Engineer: A lone tryptophan stands out in this mostly helical site. The target is a single cache domain-containing protein from Bacillota, possibly just one domain of it.

Target sequence: MKDELVDSTYLRLKACATSVEQYFTWDIREDILEKDDISYQFIDSLQDEHIEQTLFMEDERFITSIVDKDGNRAEGTKADPQIWETVRAGNDYETDGVEIQGEEYYVYYMPVCSDDGEILGMAFAGERESIVQDAISDMLRSLVLRSVKRMQPATRK

Starting minibinder: RRRAERFEKHAEKFAENMEELLEEVIKVFPEESGDDDLREIEIDDFLEIIFSLEEVFFSFIPSYSSKSK

Predicted structure:
């Protein structure tokens, strides 16, 4: 049950990372990628869902929703070397416990490619571990409540 | 800028990728013994994410409009 909820978390992060990859790939391929208002509107688009998003150039955060303690975007900071090594080899990377700017995250990374298949960087989505664990706990609590509800008459709404 | 035109071009591919990911979620929560409350909640949560991502993509397409005001 918990394992399925964690697997589901990674699939949601994969969807978000896919959106980052698909949004920026064409700007990269057309050599028009810029840190502009539209790029930041996109990268910040899932803040209400507590999902951080990042475009990396190689291992360096280029456009990110993640901020440091002062509220500045954590651009110029690097992913762990083992993550970039995995992704530059053409593999997605998902794990938990990744520390970014003092917080631990569930993360999903995938390659961002040029037209000829060269891996130029990564698309990333992440959600803080405390938020994921609280959501899992809330879902488990809701299932207990729904089990109690099944013991009641079918006219319950 | 031509980003909006590229998004129109790729909206179908984006939707296809999201549908494939939804199929993966369904595999995580197979219906084996009937009604599984967890399965329903997680599929609905995933659909909400997909709808949010599609709305973001469509907001950059000139023919799309939101009348929230």
């Amino acid at each position: 049950m918990k394992d399925e909820l964690v697997d589901s978390t990674y699939l949601r992060l994969k969807a978000c990372a896919t959106s980052v990859e698909q949004y920026f790939t064409w700007d990269i391929r057309e050599d028009i990628l810029e840190k502009d208002d539209i790029s930041y509107q996109f990268i910040d688009s899932l803040q209400d869902e507590h999902i951080e998003q990042t475009l990396f150039m190689e291992d360096e955060r280029f456009i990110t929703s993640i901020v440091d303690k002062d509220g500045n975007r954590a651009e110029g900071t690097k992913a762990d070397p083992q993550i970039w090594e995995t992704v530059r080899a053409g593999n997605d990377y998902e794990t938990d416990g990744v520390e970014i700017q003092g917080e631990e995250y569930y993360v999903y990374y995938m390659p961002v490619c040029s037209d000829d298949g060269e891996i130029l960087g990564m698309a990333f989505a992440g959600e803080r571990e405390s938020i994921v664990q609280d959501a899992i706990s809330d879902m488990l609590r809701s299932l207990v409540l729904r089990s109690v509800k099944r013991m009641q008459p079918a006219t319950r709404k | 800028r031509r980003r909006a035109e590229r998004f129109e071009k790729h909206a179908e591919k984006f939707a296809e990728n999201m549908e494939e990911l939804l199929e993966e979620v369904i595999k995580v929560f197979p219906e084996e013994s009937g009604d599984d409350d967890l399965r329903e909640i997680e599929i609905d949560d995933f659909l909400e994410i997909i709808f949010s991502l599609e709305e973001v993509f469509f907001s950059f397409i000139p023919s799309y409009s939101s009348k929230s005001k």

How do they meet?

Analyst: All structures and binding outcomes here are computed, and none has been measured. The binder's first helix runs from that tryptophan, target W26, past target A15 and L11. Its second helix reaches from target R146 to F42. Each variant puts replacements into the template, the best binder so far.

Engineer: What is the expected effect of E24I+D37E+F46Y on binding?

Analyst: It is expected to weaken greatly, with no reliable pose. In the template, binder E24 pairs with target K14, and binder D37 with target R146 and R150. Binder F46 rests on target L11, R12 and A15. Losing a charge or burying a hydroxyl could each be costly.

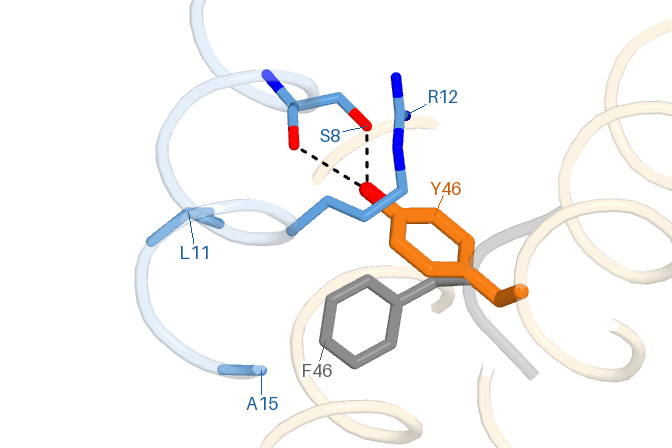
F46Y beside target S8, L11, R12 and A15, with the old side chain gray, the new one orange and target residues blue. These views use one predicted model apiece and draw its polar contacts as dashes; a bond that most other predictions lack is treated as absent in the text.

Engineer: Rate M18G+F29Y+F46P for affinity.

Analyst: Strongly negative, most likely, and the placement is uncertain. Glycine removes the side chain covering target A15 and T18, while proline replaces a contacting ring and tends to break helices. Either may matter more than the hydroxyl added near target E4 and S8.

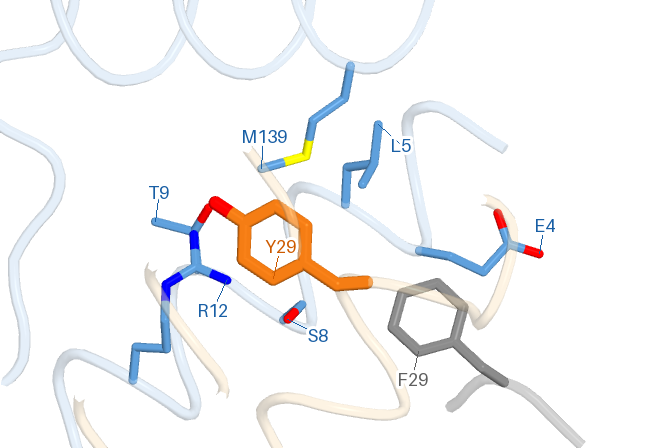
F29Y overlaid on the template's pose, near target E4, S8 and R12.

Engineer: Identify the impact of F7Y+M18F+E24S.

Analyst: Predicted binding strength falls sharply, without a dependable pose. The ring against target Y23 gains a hydroxyl, and the salt bridge to target K14 loses its acid. Rigid phenylalanine may also fit over target A15 less easily than flexible methionine.

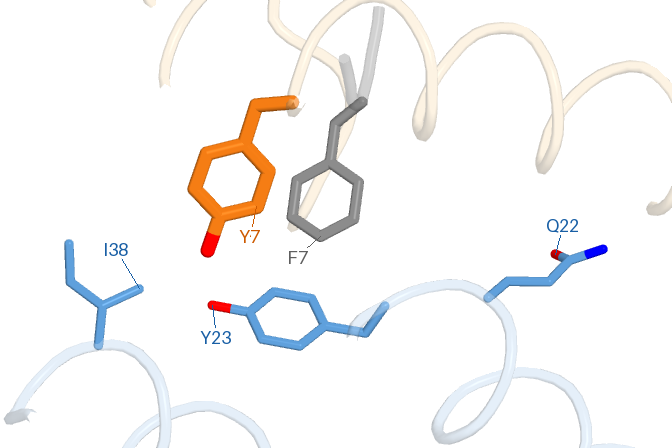
F7Y overlaid on the template's pose, near target Q22, Y23 and I38.

Engineer: Does the binder attach better after R1I+L21T?

Analyst: No, it is predicted to attach less well, and its position is unclear. Binder R1 only grazes target I32, whereas binder L21 lies against target K14 and A15. I suspect the shorter, more polar threonine covers that patch poorly.

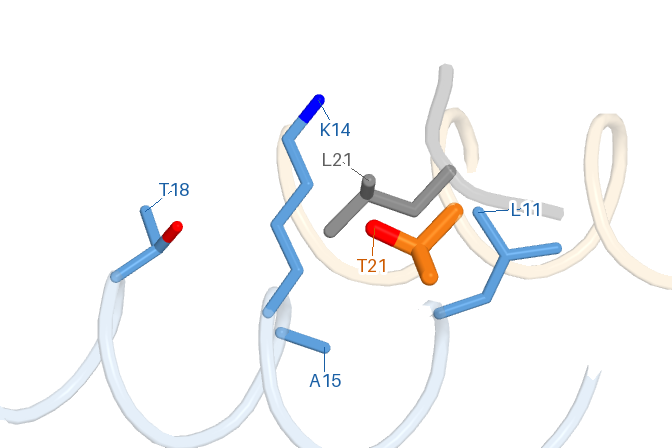
L21T with target L11, K14, A15 and T18.

Engineer: What should R3A+R6K+V28F do?

Analyst: It is expected to diminish binding. Both binder arginines lose their salt bridges to target D27, and R3 also its bridge to target D36, though the new lysine pairs with target E30. Binder F28 trades target E4 for L11. Binder D35 ends up near target E4, where like charges may repel.

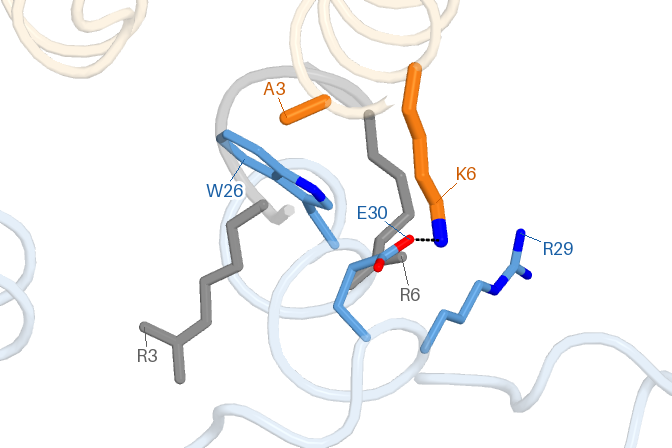
R3A+R6K near target W26, R29 and E30, with the old binder overlaid on the new pose.

Engineer: How does R6N+F29L rate?

Analyst: Negative, most likely. Asparagine keeps contact with target W26 and hydrogen-bonds to target E30, but cannot form a salt bridge. Leucine only brushes target S8, where the ring covered both E4 and S8. A new bridge from binder R2 to target E30 apparently cannot compensate.

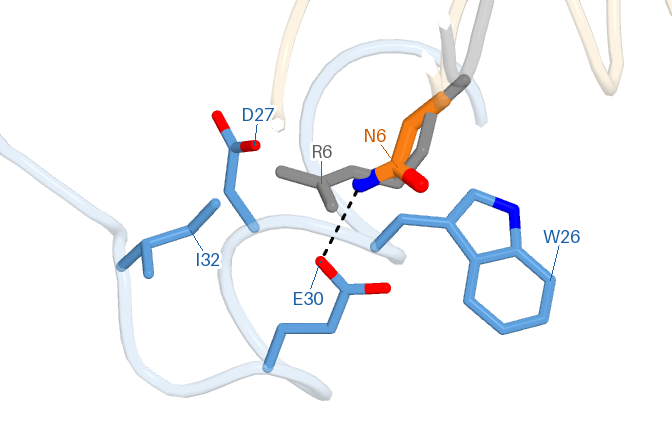
R6N with target W26, D27, E30 and I32.

Engineer: What is the impact of R6H+F14M+L38E?

Analyst: Computed binding strength drops steeply, leaving no trustworthy pose. Binder L38 normally nestles among target M1, L5 and L143, a greasy setting that probably disfavors glutamate. The variant also gives up the arginine by target D27 and the ring over target S19 and Q22.

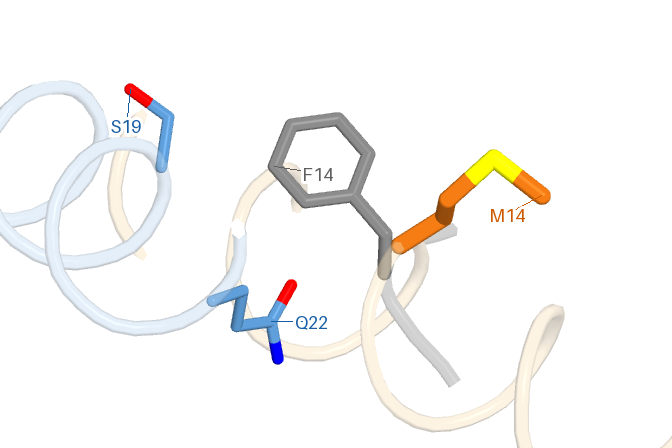
F14M overlaid on the template's pose, beside target S19 and Q22.

Engineer: Does L21F+L53Y attach better?

Analyst: No, far less well in the prediction, with no settled placement. Both binder leucines touch target A15, and L53 also meets target C16, S19 and L46. Such small target residues let a helix approach closely, so larger rings may crowd it.

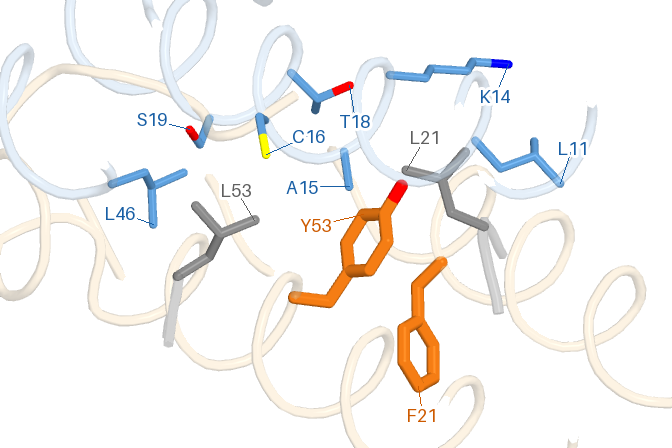
L21F+L53Y overlaid on the template's pose, around target K14, A15, C16 and L46.

Engineer: What do you expect from L53R+F60Q?

Analyst: Much weaker predicted binding, and no credible pose. Arginine brings charge to the mostly nonpolar patch at target A15, C16 and L46. Glutamine puts an amide where a ring met target Y23, I38 and F42. Both would probably be costly to bury.

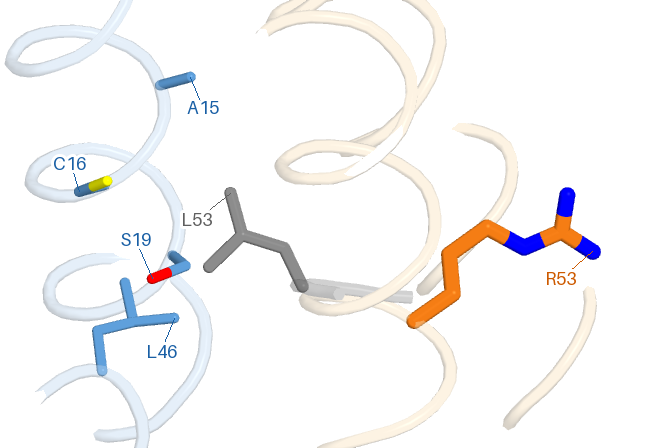
L53R overlaid on the template's pose, near target A15, C16, S19 and L46.

Engineer: Rate F29H+D37A.

Analyst: Probably negative for affinity. Histidine retains target E4 but loses S8. Alanine still touches target R146, yet cannot pair with it or R150. Those losses seem to outweigh a new hydrogen bond from binder S52 to target E49.

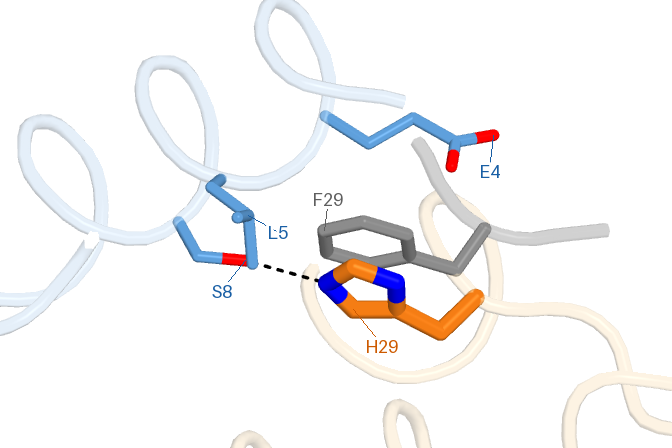
F29H with target E4, L5 and S8.

Engineer: How does R3A+F14H affect binding strength?

Analyst: The prediction is a large decrease, with the pose unresolved. Alanine cannot pair with target D27 or D36, and histidine offers target S19 and Q22 a smaller, more polar ring. R3A also appears in a milder setback, which casts some suspicion on F14H.

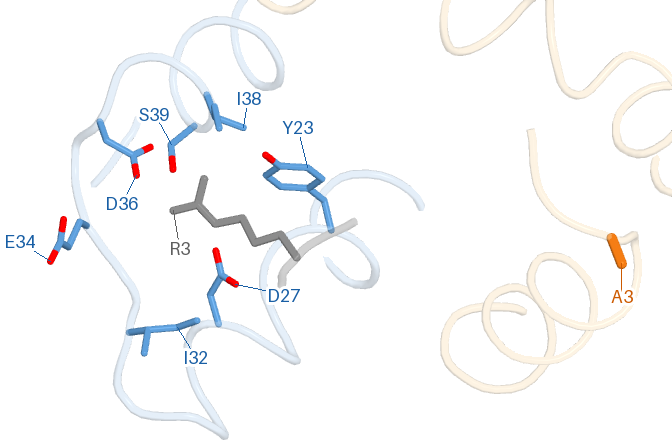
R3A overlaid on the template's pose, near target Y23, D27 and D36.

Engineer: Is attachment better with L53M+F57D?

Analyst: No, it is modelled as much poorer, with no clear pose. Methionine keeps binder position 53 nonpolar. Aspartate is more drastic, putting a short acid where a ring spans target S19, Q22, Y23 and F42, so it is the likelier cause.

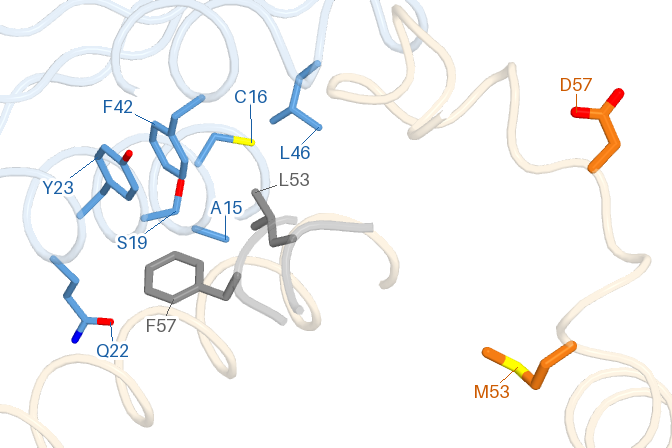
L53M+F57D overlaid on the template's pose, near target C16, S19, Y23 and F42.

Engineer: What is the expected effect of R3A+F7M+F29A?

Analyst: Binding is expected to fall greatly, and placement is unreliable. The binder loses rings at both ends of the first helix, against target Y23 and against target E4 and S8, along with R3's salt bridges. That may loosen both ends together.

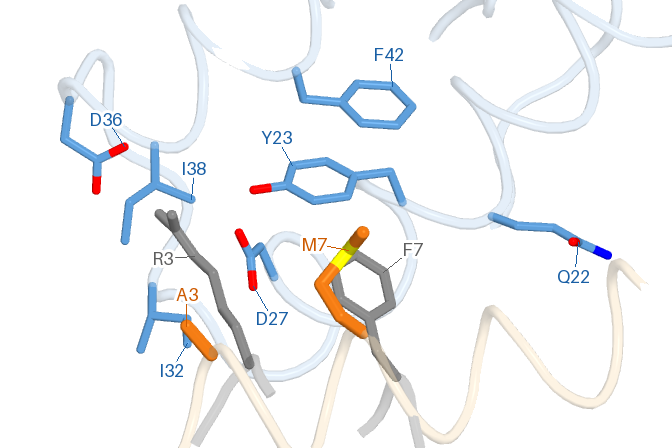
R3A+F7M overlaid on the template's pose, near target Y23, D27 and D36.

Engineer: Positive, negative or null for F7P+K13P+D37I?

Analyst: Very negative, most likely, with no convincing pose. Binder K13 scarcely reaches target Q22, but prolines there and at position 7 could distort the first helix. Isoleucine also removes the acid facing target R146 and R150.

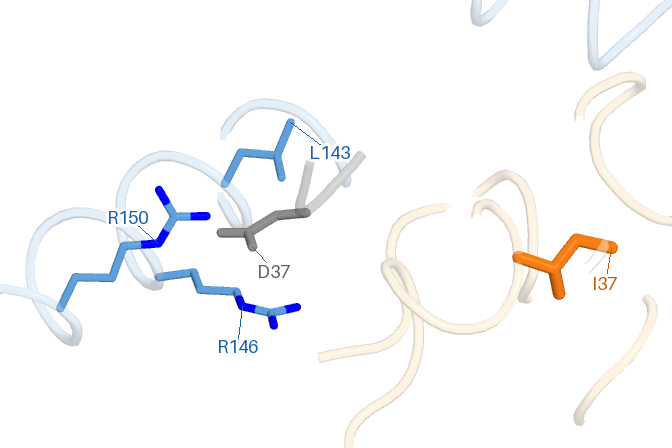
D37I overlaid on the template's pose, near target L143, R146 and R150.

Engineer: Identify the impact of R3K+D37E+I49T.

Analyst: Predicted binding strength is essentially unaffected, so the template stays. Lysine makes no lasting contact, glutamate just skims target R146, and threonine keeps target R12 but loses E49. The salt bridges of binder R3 and D37 thus look dispensable, which shifts suspicion toward the accompanying replacements in earlier variants.

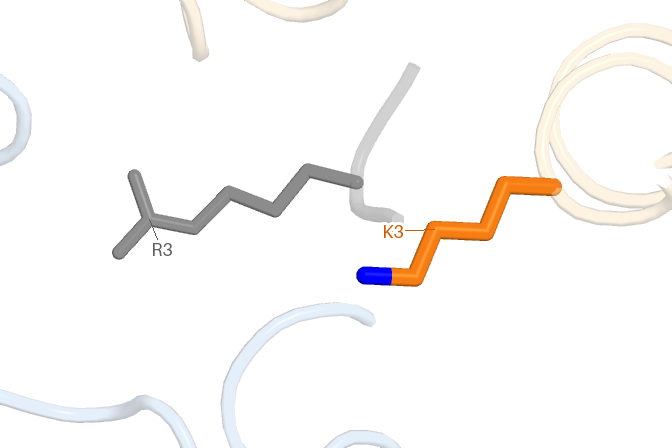
R3K with the old binder overlaid on the new pose and no target residue close enough to draw.

Engineer: Does N17S+I49F+F60M attach better?

Analyst: Yes, much better in the prediction, and it becomes the template. Binder F49 keeps target R12 and trades E49 for C16 and I51, plausibly filling nonpolar space that isoleucine misses. Binder M60 lies on target Q41 and F42, while binder I61 picks up target Y23. Serine only grazes target T18, and binder R3 loses its salt bridges. No single replacement can be credited.

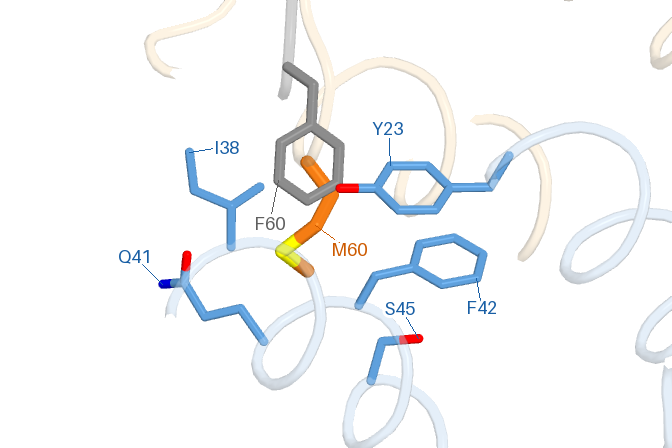
F60M with target Y23, I38, Q41, F42 and S45.

Engineer: What should V25Y+V28F+I61A do to that template?

Analyst: It is expected to weaken binding greatly. The new rings reach further, binder Y25 adding target S8 and binder F28 adding target L11. But binder F29 and E42 lose packing against target S8, and binder L38 against target L5, suggesting that the bulk displaces neighbors. Alanine also relinquishes target Y23.

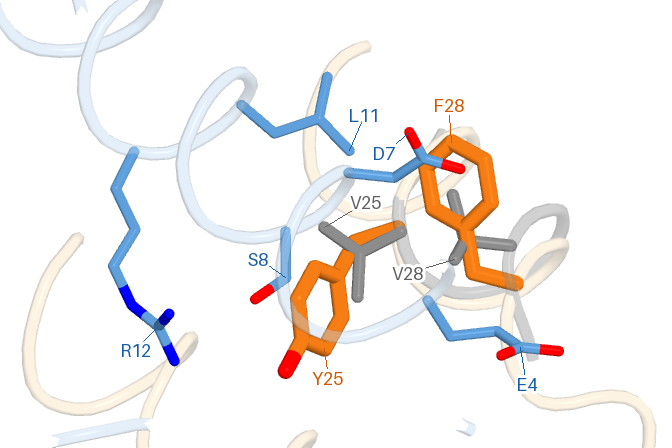
V25Y+V28F with target E4, D7, S8, L11 and R12.

Engineer: Rate S52L+V56I.

Analyst: Positive, most likely, and both are kept. Binder S52 has no stable contact, whereas leucine reaches target L46 and E49. In this template binder V56 hardly meets target S45, while isoleucine covers F42, S45 and L46. Together they appear to extend the nonpolar face.

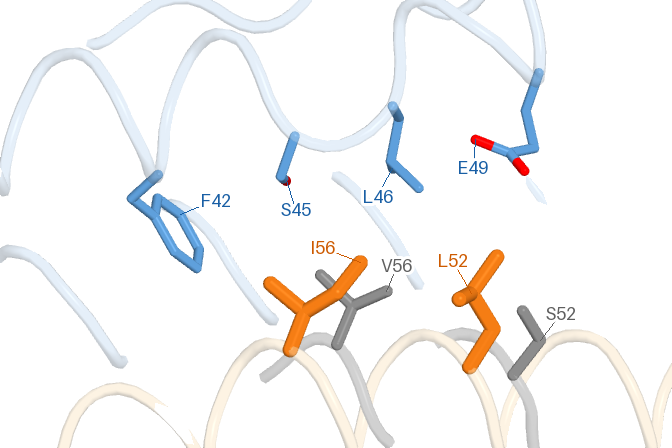
S52L+V56I with target F42, S45, L46 and E49.

Engineer: Which design is best overall?

Analyst: That one, carrying N17S+I49F+S52L+V56I+F60M. Its modelled interface is confident, and it is predicted to bind far better than the start.

Final sequence: RRRAERFEKHAEKFAESMEELLEEVIKVFPEESGDDDLREIEIDDFLEFIFLLEEIFFSMIPSYSSKSK

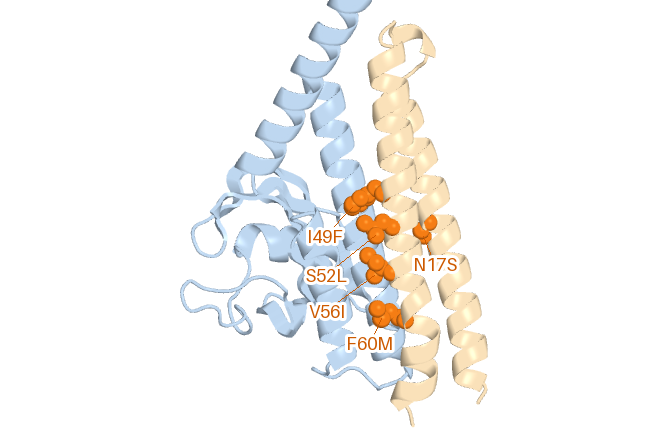
The final complex, target pale blue and binder pale orange, with side chains that differ from the start as orange spheres.

Engineer: What does this target want from a binder?

Analyst: The predictions favor a continuous nonpolar face on the second helix. Binder F49 reaches target C16 and I51, while binder L52, L53 and I56 surround target L46. Binder F57 and M60 cover target Y23, with M60 also on F42. Binder L38 and F46 extend that face toward target L5 and L11, with binder E42 pairing with target R12 between them.

Along the first helix, they favor keeping phenylalanines at binder positions 7 and 14 and in the loop at 29, with moderate aliphatic side chains at 18, 21, 25 and 28. In the final model, binder R6 and E24 pair with target E30 and K14, and binder S17 hydrogen-bonds to target Q22. The bridges at binder positions 3 and 37 seem less important.

They disfavor helical prolines, charges at binder positions 38, 53 and 57, and added rings crowding target L11 and A15. Since every variant combines replacements, these preferences for individual positions remain inferences.